A nanobody against a TfoX N-terminal domain-containing protein

The surface covered by this nanobody lay across strands, loops and helices of a TfoX N-terminal domain-containing protein from the FCB group of bacteria. The strands offered mostly hydrophobic side chains, the loops included glycines and a proline, and the helices mixed aliphatic residues with polar and charged ones. All structures and changes in binding described here were computed from predicted interfaces, not measured.

Target sequence: MFGGITFMVNGKMCISVGPNRLMCRIDPELHEQAIEREGVRAVKMNGRAYRGFVHVREKAVASKRDLNYWVRVCLDFNKRAKASR

Starting nanobody: QVQLQESGGGLVQPGGSLRLSCAASGFTFSSYIMYWVRQAPEKGLEWVSTIFFNGRLTYYKDSVKGRFTVSRDNAKNTLYLQMNSLKPEDAAQYYCAKVDNIFHILTGEGDSRGQGTQVTVSS

Structure prediction before any mutation:
Amino acid sequence: MFGGITFMVNGKMCISVGPNRLMCRIDPELHEQAIEREGVRAVKMNGRAYRGFVHVREKAVASKRDLNYWVRVCLDFNKRAKASR
Amino acid sequence: QVQLQESGGGLVQPGGSLRLSCAASGFTFSSYIMYWVRQAPEKGLEWVSTIFFNGRLTYYKDSVKGRFTVSRDNAKNTLYLQMNSLKPEDAAQYYCAKVDNIFHILTGEGDSRGQGTQVTVSS
């Protein structure tokens, strides 16, 4: 339960906005460089990291530029993503 | 049905202050990202500010940053815009809206809005 709003785009999960962070679905090829950013961590479920799903904390989207970056990255991947959840 | 009612506009001199309110009903206000847009005569809609549902993430158009403060009271289903140091270029009809589409978080296009409240700045 994310405690917020999930934005579905083209029938696919794109971004989920929670109380203190975003959950972003991004190109799996970008996963490692994304989690190296301050305030970004892999999404884990039952101890397993889900490649291409990241939690982006508030500090990593505090600026308009940073929020736009994450929205764009998610939308770019959404065009190719398979339906989930 | 979604209803948004803006209020608090008026006539002020340059450098003055106004506080706008937006009363919301017909949806779970505390679960939505909210924003303010404005429209001056013969101009398109201009995004002003966005606030996330927890009230801590706020975003502003560069020209109003430092002068305007967006806030919300989720217990009262009310969105606010405190406008300080008002300039003639801030004169416009101000609207609040809820975000229904991820594209609208920082653009303000295409969403349902209230009827607006007029802000006039004159010497």
């Amino acid at each position: 339960m994310f405690g917020g709003i999930t934005f579905m785009v083209n029938g696919k999960m794109c971004i989920s906005v929670g109380p203190n962070r975003l959950m972003c679905r991004i190109d799996p090829e970008l996963h490692e460089q994304a989690i190296e950013r301050e305030g970004v961590r892999a999404v884990k479920m039952n101890g397993r990291a889900y490649r291409g799903f990241v939690h982006v904390r508030e500090k990593a989207v505090a600026s308009k530029r940073d929020l736009n970056y994450w929205v764009r990255v998610c939308l770019d991947f959404n065009k190719r993503a398979k339906a989930s959840r | 049905q979604v209803q948004l009612q803006e209020s608090g506009g008026g006539l002020v001199q340059p450098g003055g202050s106004l506080r706008l309110s937006c009363a919301a009903s017909g949806f779970t206000f505390s679960s939505y990202i909210m924003y303010w847009v404005r429209q001056a005569p013969e101009k398109g809609l201009e995004w002003v500010s966005t606030i996330f549902f927890n009230g801590r993430l706020t975003y502003y158009k560069d020209s109003v940053k430092g002068r305007f403060t967006v806030s919300r009271d989720n217990a009262k289903n009310t969105l606010y815009l405190q406008m300080n140091s008002l300039k003639p270029e801030d004169a416009a009809q101000y609207y609040c809206a809820k975000v229904d589409n991820i594209f609208h978080i920082l653009t303000g296009e295409g969403d349902s809005r209230g009827q607006g409240t007029q802000v006039t700045v004159s010497s």

Numbering is sequential along each chain and follows no antibody scheme. In the starting model, the binder's CDR2 stretched from target Val17 and Pro19 to Glu58 and Leu67, while CDR3 covered target Phe7, Ile15 and the helix from Lys64 to Leu75. CDR1 touched the strands, and framework residues Trp47 and Asp62 met target Lys64.

The first variant, Asn54→Met in CDR2, left predicted binding about unchanged. Asparagine had hydrogen-bonded to target Glu58 and the backbone of Pro19, whereas methionine simply rested against the proline, and binder Phe53 lost its contact with target Gly4. Nonpolar packing may have roughly repaid the lost bonds. The starting design remained the running best.

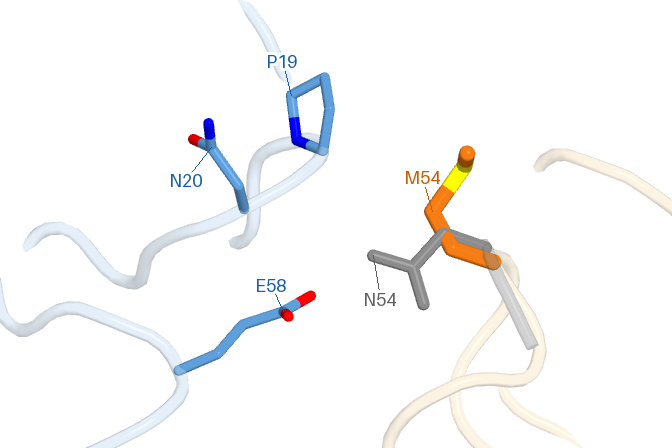
Asn54→Met, with the old side chain in gray, the new one in orange, and target Pro19, Asn20 and Glu58 in blue. Here and below, any dashes link polar atoms that lie close in one sampled model; the description keeps to bonds found in a majority of the models.

Phe53→Leu, also in CDR2, was predicted to be helpful. Leucine kept the ring's contacts with target Gly4 and Gly18 but gave up Val17. Meanwhile binder Ser31 reached target Gly4, and binder Asn54 gained a hydrogen bond to target Asn20. Glycines leave the backbone exposed, and a smaller side chain may have let the neighboring residues settle closer to it. This variant became the running best.

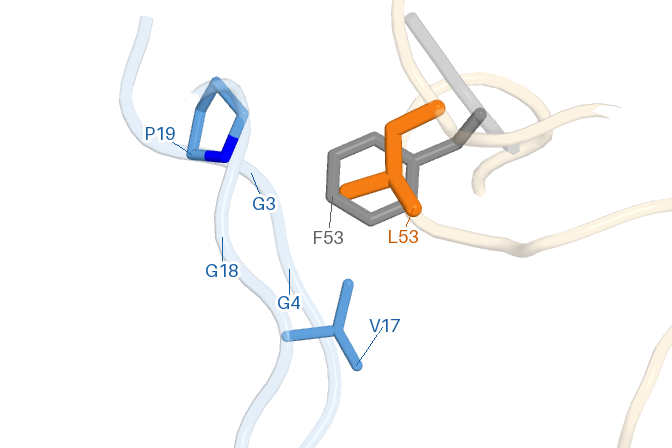
Phe53→Leu beside target Gly3, Gly4, Val17, Gly18 and Pro19.

With Leu106→Asn in CDR3, the modelled interaction became much weaker. Leucine had lain against target Lys64 and Leu67, and with asparagine the binder could not be placed reliably. Lysine has a long hydrocarbon stem beneath its charge, so this patch probably suited a nonpolar partner better than an amide.

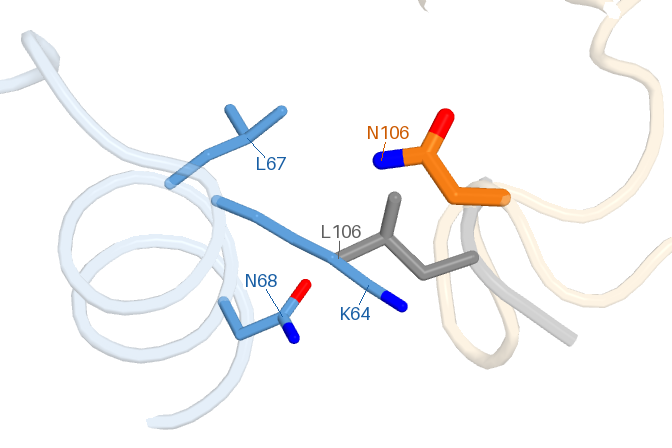
Leu106→Asn with target Lys64, Leu67 and Asn68.

His104→Gly in CDR3 was expected to hurt considerably. Neither residue touched the target consistently, so direct contacts did not explain the result. In CDR2, Asn54 lost hydrogen bonds to target Pro19 and Glu58, although some new packing appeared nearby. Glycine may have loosened CDR3 and changed how the whole binder sat.

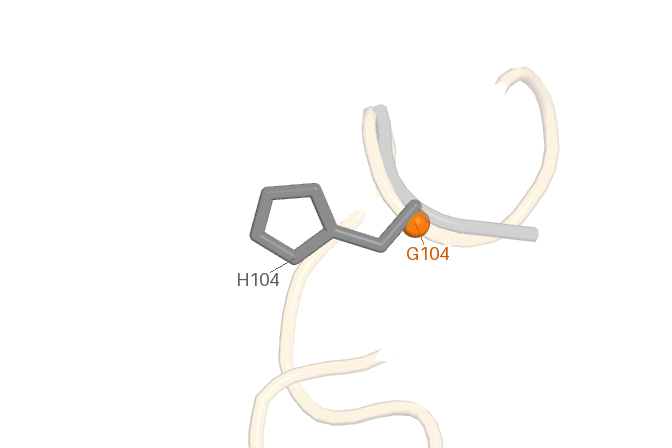
His104→Gly, with no target residue near enough to be drawn.

Leu106→Asp reduced predicted binding. Aspartate left target Lys64 and Leu67 and instead touched and hydrogen-bonded to Asn68, while binder Asn54 lost its bonds to target Pro19 and Asn20. No salt bridge formed with the nearby lysine, and the new polar contact apparently could not replace the leucine's packing.

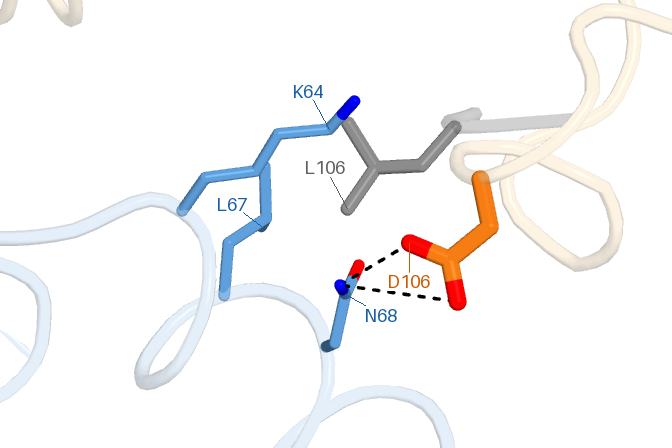
Leu106→Asp beside target Lys64, Leu67 and Asn68.

The CDR2 mutation Leu57→Tyr was predicted to be very harmful. Leucine had fitted against target Glu58 and Val61, but the tyrosine variant yielded no dependable complex. The longer, rigid ring may have been too large for that space.

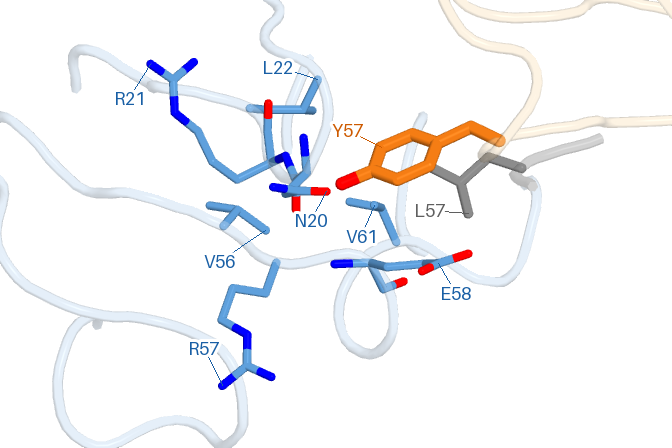
Leu57→Tyr among target residues including Asn20, Arg21, Leu22, Glu58 and Val61.

One variant combined Ser31→Asp, Leu53→Phe, Arg56→Asp and Val99→Asp, and its predicted binding was greatly reduced. In the running best, binder Ser31 and Leu53 had met target glycines, binder Arg56 had paired with target Glu58, and binder Val99 had touched target Phe7. The variant's position on the target was uncertain. Placing carboxylates beside acidic or nonpolar surface was a plausible cause, but the combination could not single out any mutation.

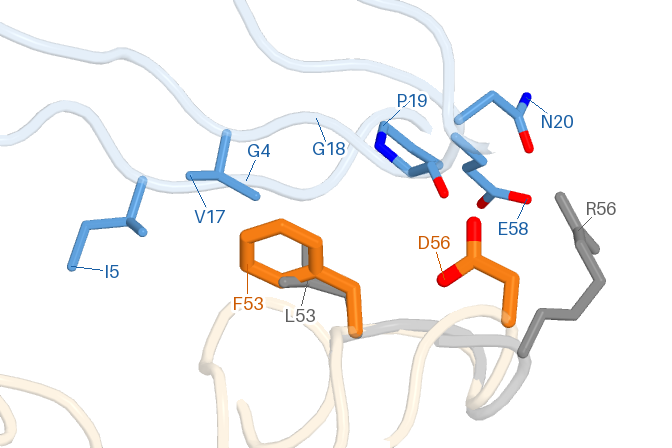
Leu53→Phe and Arg56→Asp laid onto the earlier design's pose, with target Gly4, Ile5, Val17 to Asn20, and Glu58.

Arg56→Asp alone also weakened the modelled interaction sharply. Arginine had made a salt bridge with target Glu58 and a hydrogen bond to Asn20, and with aspartate no convincing arrangement emerged. A short acidic side chain would be expected to turn that attraction into repulsion. This mutation could have sufficed to spoil the preceding combination, though that did not clear the others.

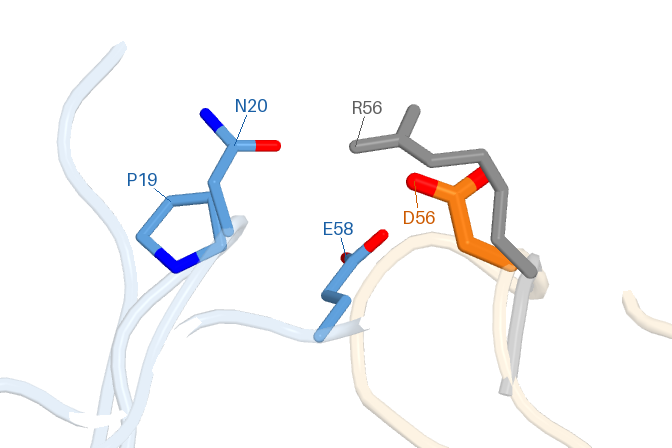
Arg56→Asp laid onto the earlier design's pose, near target Pro19, Asn20 and Glu58.

Asn54→Met, now made in the design carrying Leu53, improved predicted binding. Hydrogen bonds to target Pro19, Asn20 and Glu58 gave way to packing against Pro19 and Phe2, and binder Arg56 regained a bond to the proline's backbone. The flexible methionine had not reached target Phe2 when binder position 53 held phenylalanine, which suggested that its value depended on its neighbor. Met54 joined Leu53 in the running best.

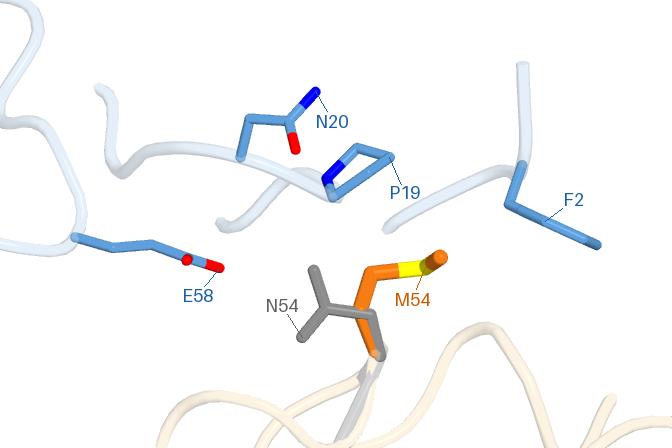
Asn54→Met with target Phe2, Pro19, Asn20 and Glu58.

Ser30→Gly in CDR1 was predicted to be harmless but brought no clear gain. Serine had made no lasting contact and glycine only grazed target Gly3, as might be expected at the rim of an interface. The mutation was not kept.

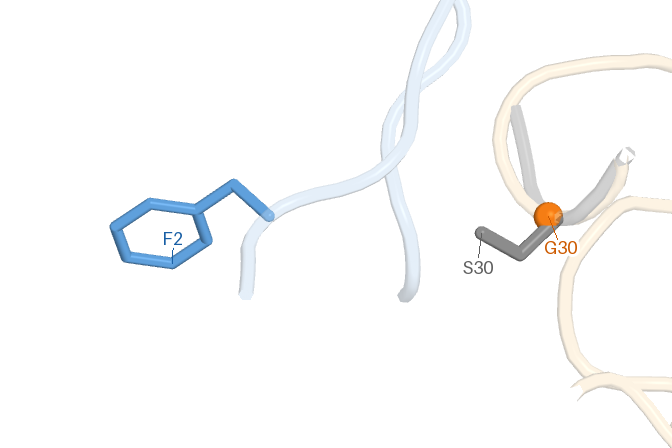
Ser30→Gly near target Phe2.

Tyr32→His, Tyr59→Trp, Asn101→Tyr and Phe103→Leu were introduced together, and the modelled interaction grew stronger. In CDR2, Trp59 kept the tyrosine's hydrogen bond to the backbone of target Val61, added one to that of Ala62, and lay against Val61, Lys64 and Leu67. The other positions kept their partners: binder His32 touched target Ile5, binder Leu103 touched target Leu75, and binder Tyr101 only brushed target Phe7. Binder Phe52 exchanged target Leu67 for Arg21 and Leu22, while binder Arg56 lost its bond to target Asn20. The broad indole, with its hydrogen-bond donor, was one possible contributor, but no mutation was tested separately. All four passed into the running best.

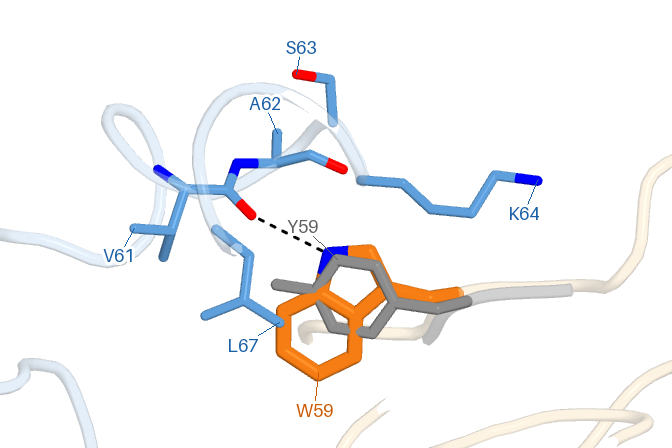
Tyr59→Trp beside target Val61, Ala62, Ser63, Lys64 and Leu67.

Phe52→Thr in CDR2 was expected to hurt badly. The phenyl ring had spanned target Val17, Arg21, Leu22 and Glu58, and without it the model gave no trustworthy placement. Threonine was probably too small to cover this stretch between strands and helix.

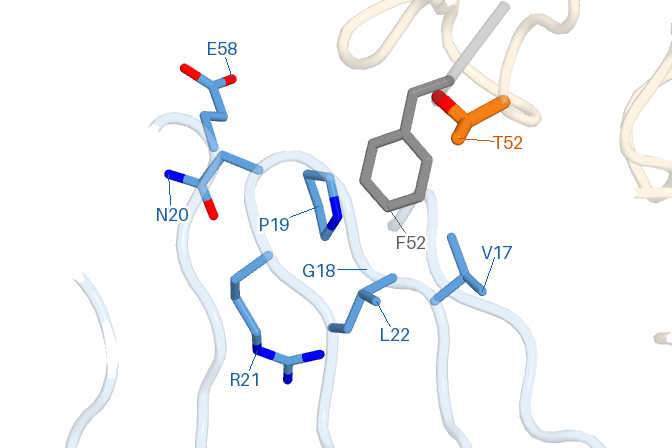
Phe52→Thr with target Val17 to Leu22 and Glu58.

After Leu106→Tyr, predicted binding fell steeply. Tyrosine still touched target Lys64 and hydrogen-bonded to Asn68, but it lost Leu67. The target lysine also lost its salt bridge with binder Asp62 and its hydrogen bond to the backbone of binder Tyr60. The bulky ring may thus have disturbed framework contacts as well as its own.

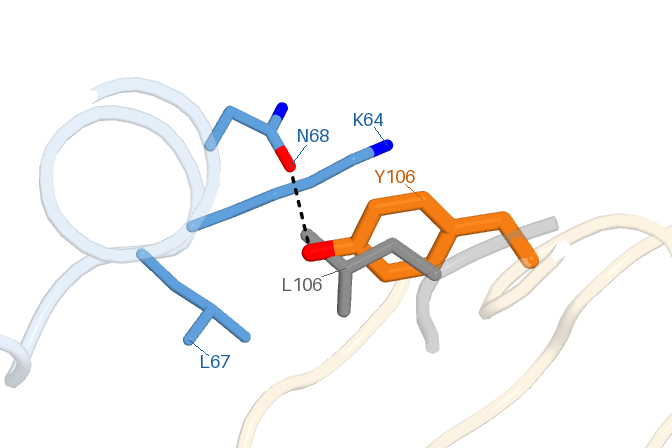
Leu106→Tyr near target Lys64, Leu67 and Asn68.

Phe52→Gln was predicted to be strongly harmful. As with threonine, removing the ring from target Val17, Arg21, Leu22 and Glu58 left the complex poorly defined. Glutamine reaches farther than threonine, so the shared deficiency seemed to be the lack of a broad nonpolar face.

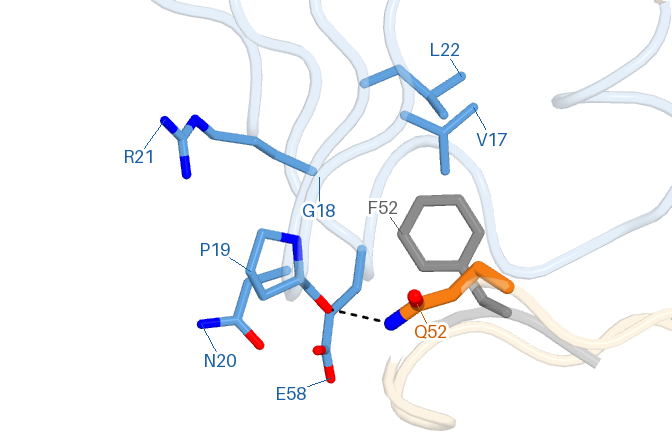
Phe52→Gln among target Val17 to Leu22 and Glu58.

Trp59→Thr made the modelled interaction far weaker, and no reliable binding geometry remained. Threonine can donate a hydrogen bond, but it was probably too short to reach the backbone of target Val61 and Ala62 or to cover Lys64 and Leu67 as tryptophan had.

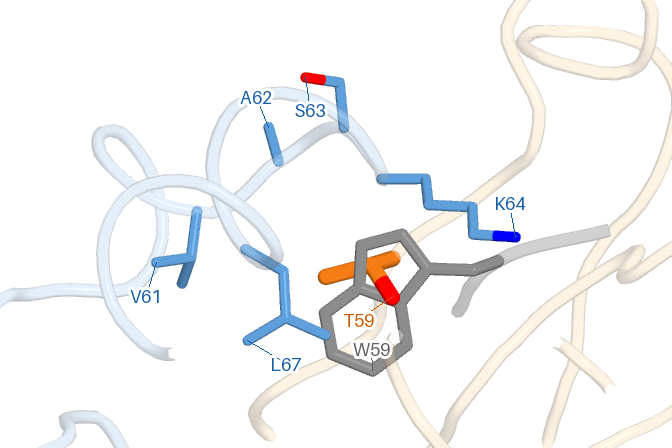
Trp59→Thr with target Val61 to Lys64 and Leu67.

Leu106→Glu greatly reduced predicted binding. Glutamate abandoned target Lys64 and Leu67, touched Asn68 and formed a salt bridge with Arg72, while binder Leu57 came away from target Val61 and Ala62. As with aspartate and tyrosine, a new polar partner apparently did not compensate for leaving target Leu67.

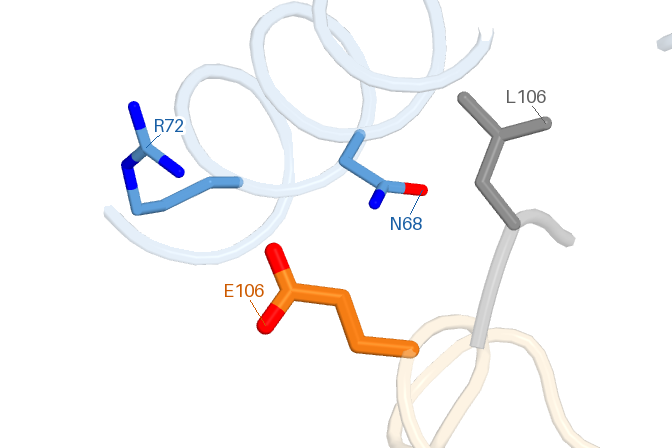
Leu106→Glu, with the old binder laid onto the new pose, beside target Asn68 and Arg72.

The best design overall carried Tyr32→His, Phe53→Leu, Asn54→Met, Tyr59→Trp, Asn101→Tyr and Phe103→Leu. Its predicted binding was much improved over the start, and its interface was modelled with confidence.

Final nanobody: QVQLQESGGGLVQPGGSLRLSCAASGFTFSSHIMYWVRQAPEKGLEWVSTIFLMGRLTWYKDSVKGRFTVSRDNAKNTLYLQMNSLKPEDAAQYYCAKVDYILHILTGEGDSRGQGTQVTVSS

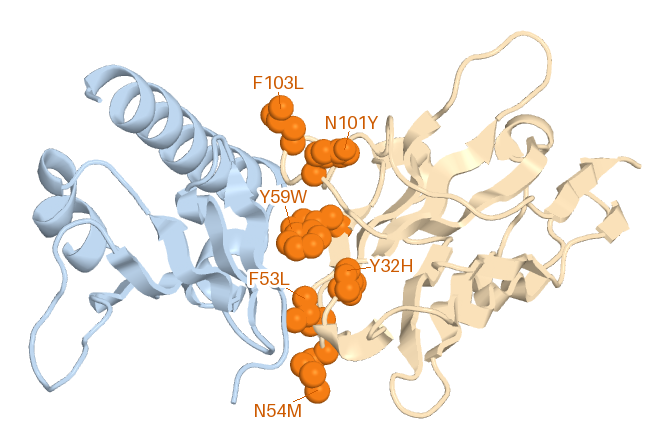
The final complex, with the target in pale blue, the binder in pale orange, and side chains that differ from the start as orange spheres.

Against this target, the predictions favored a closely fitted, largely hydrophobic CDR2. They preferred phenylalanine at binder position 52 over target Val17 and Leu22, a large aromatic hydrogen-bond donor at 59 beside the backbone of target Val61, and arginine at 56 opposite target Glu58. Leucine was preferred to the aromatic alternatives at binder positions 53 and 57, and methionine at 54 was favored once Leu53 was present. In CDR3, Leu106 against target Lys64 and Leu67 outperformed every replacement tried. Binder Val99, Ile102 and Leu103 completed the nonpolar cover and binder Asp62 paired with target Lys64, although none of these was tested alone.

The predictions disfavored small or polar replacements for the rings at binder positions 52 and 59, an acid at 56, and glycine at 104, even though that position made no steady contact. At 106 they consistently disfavored trading fitted nonpolar packing for a new hydrogen bond or salt bridge.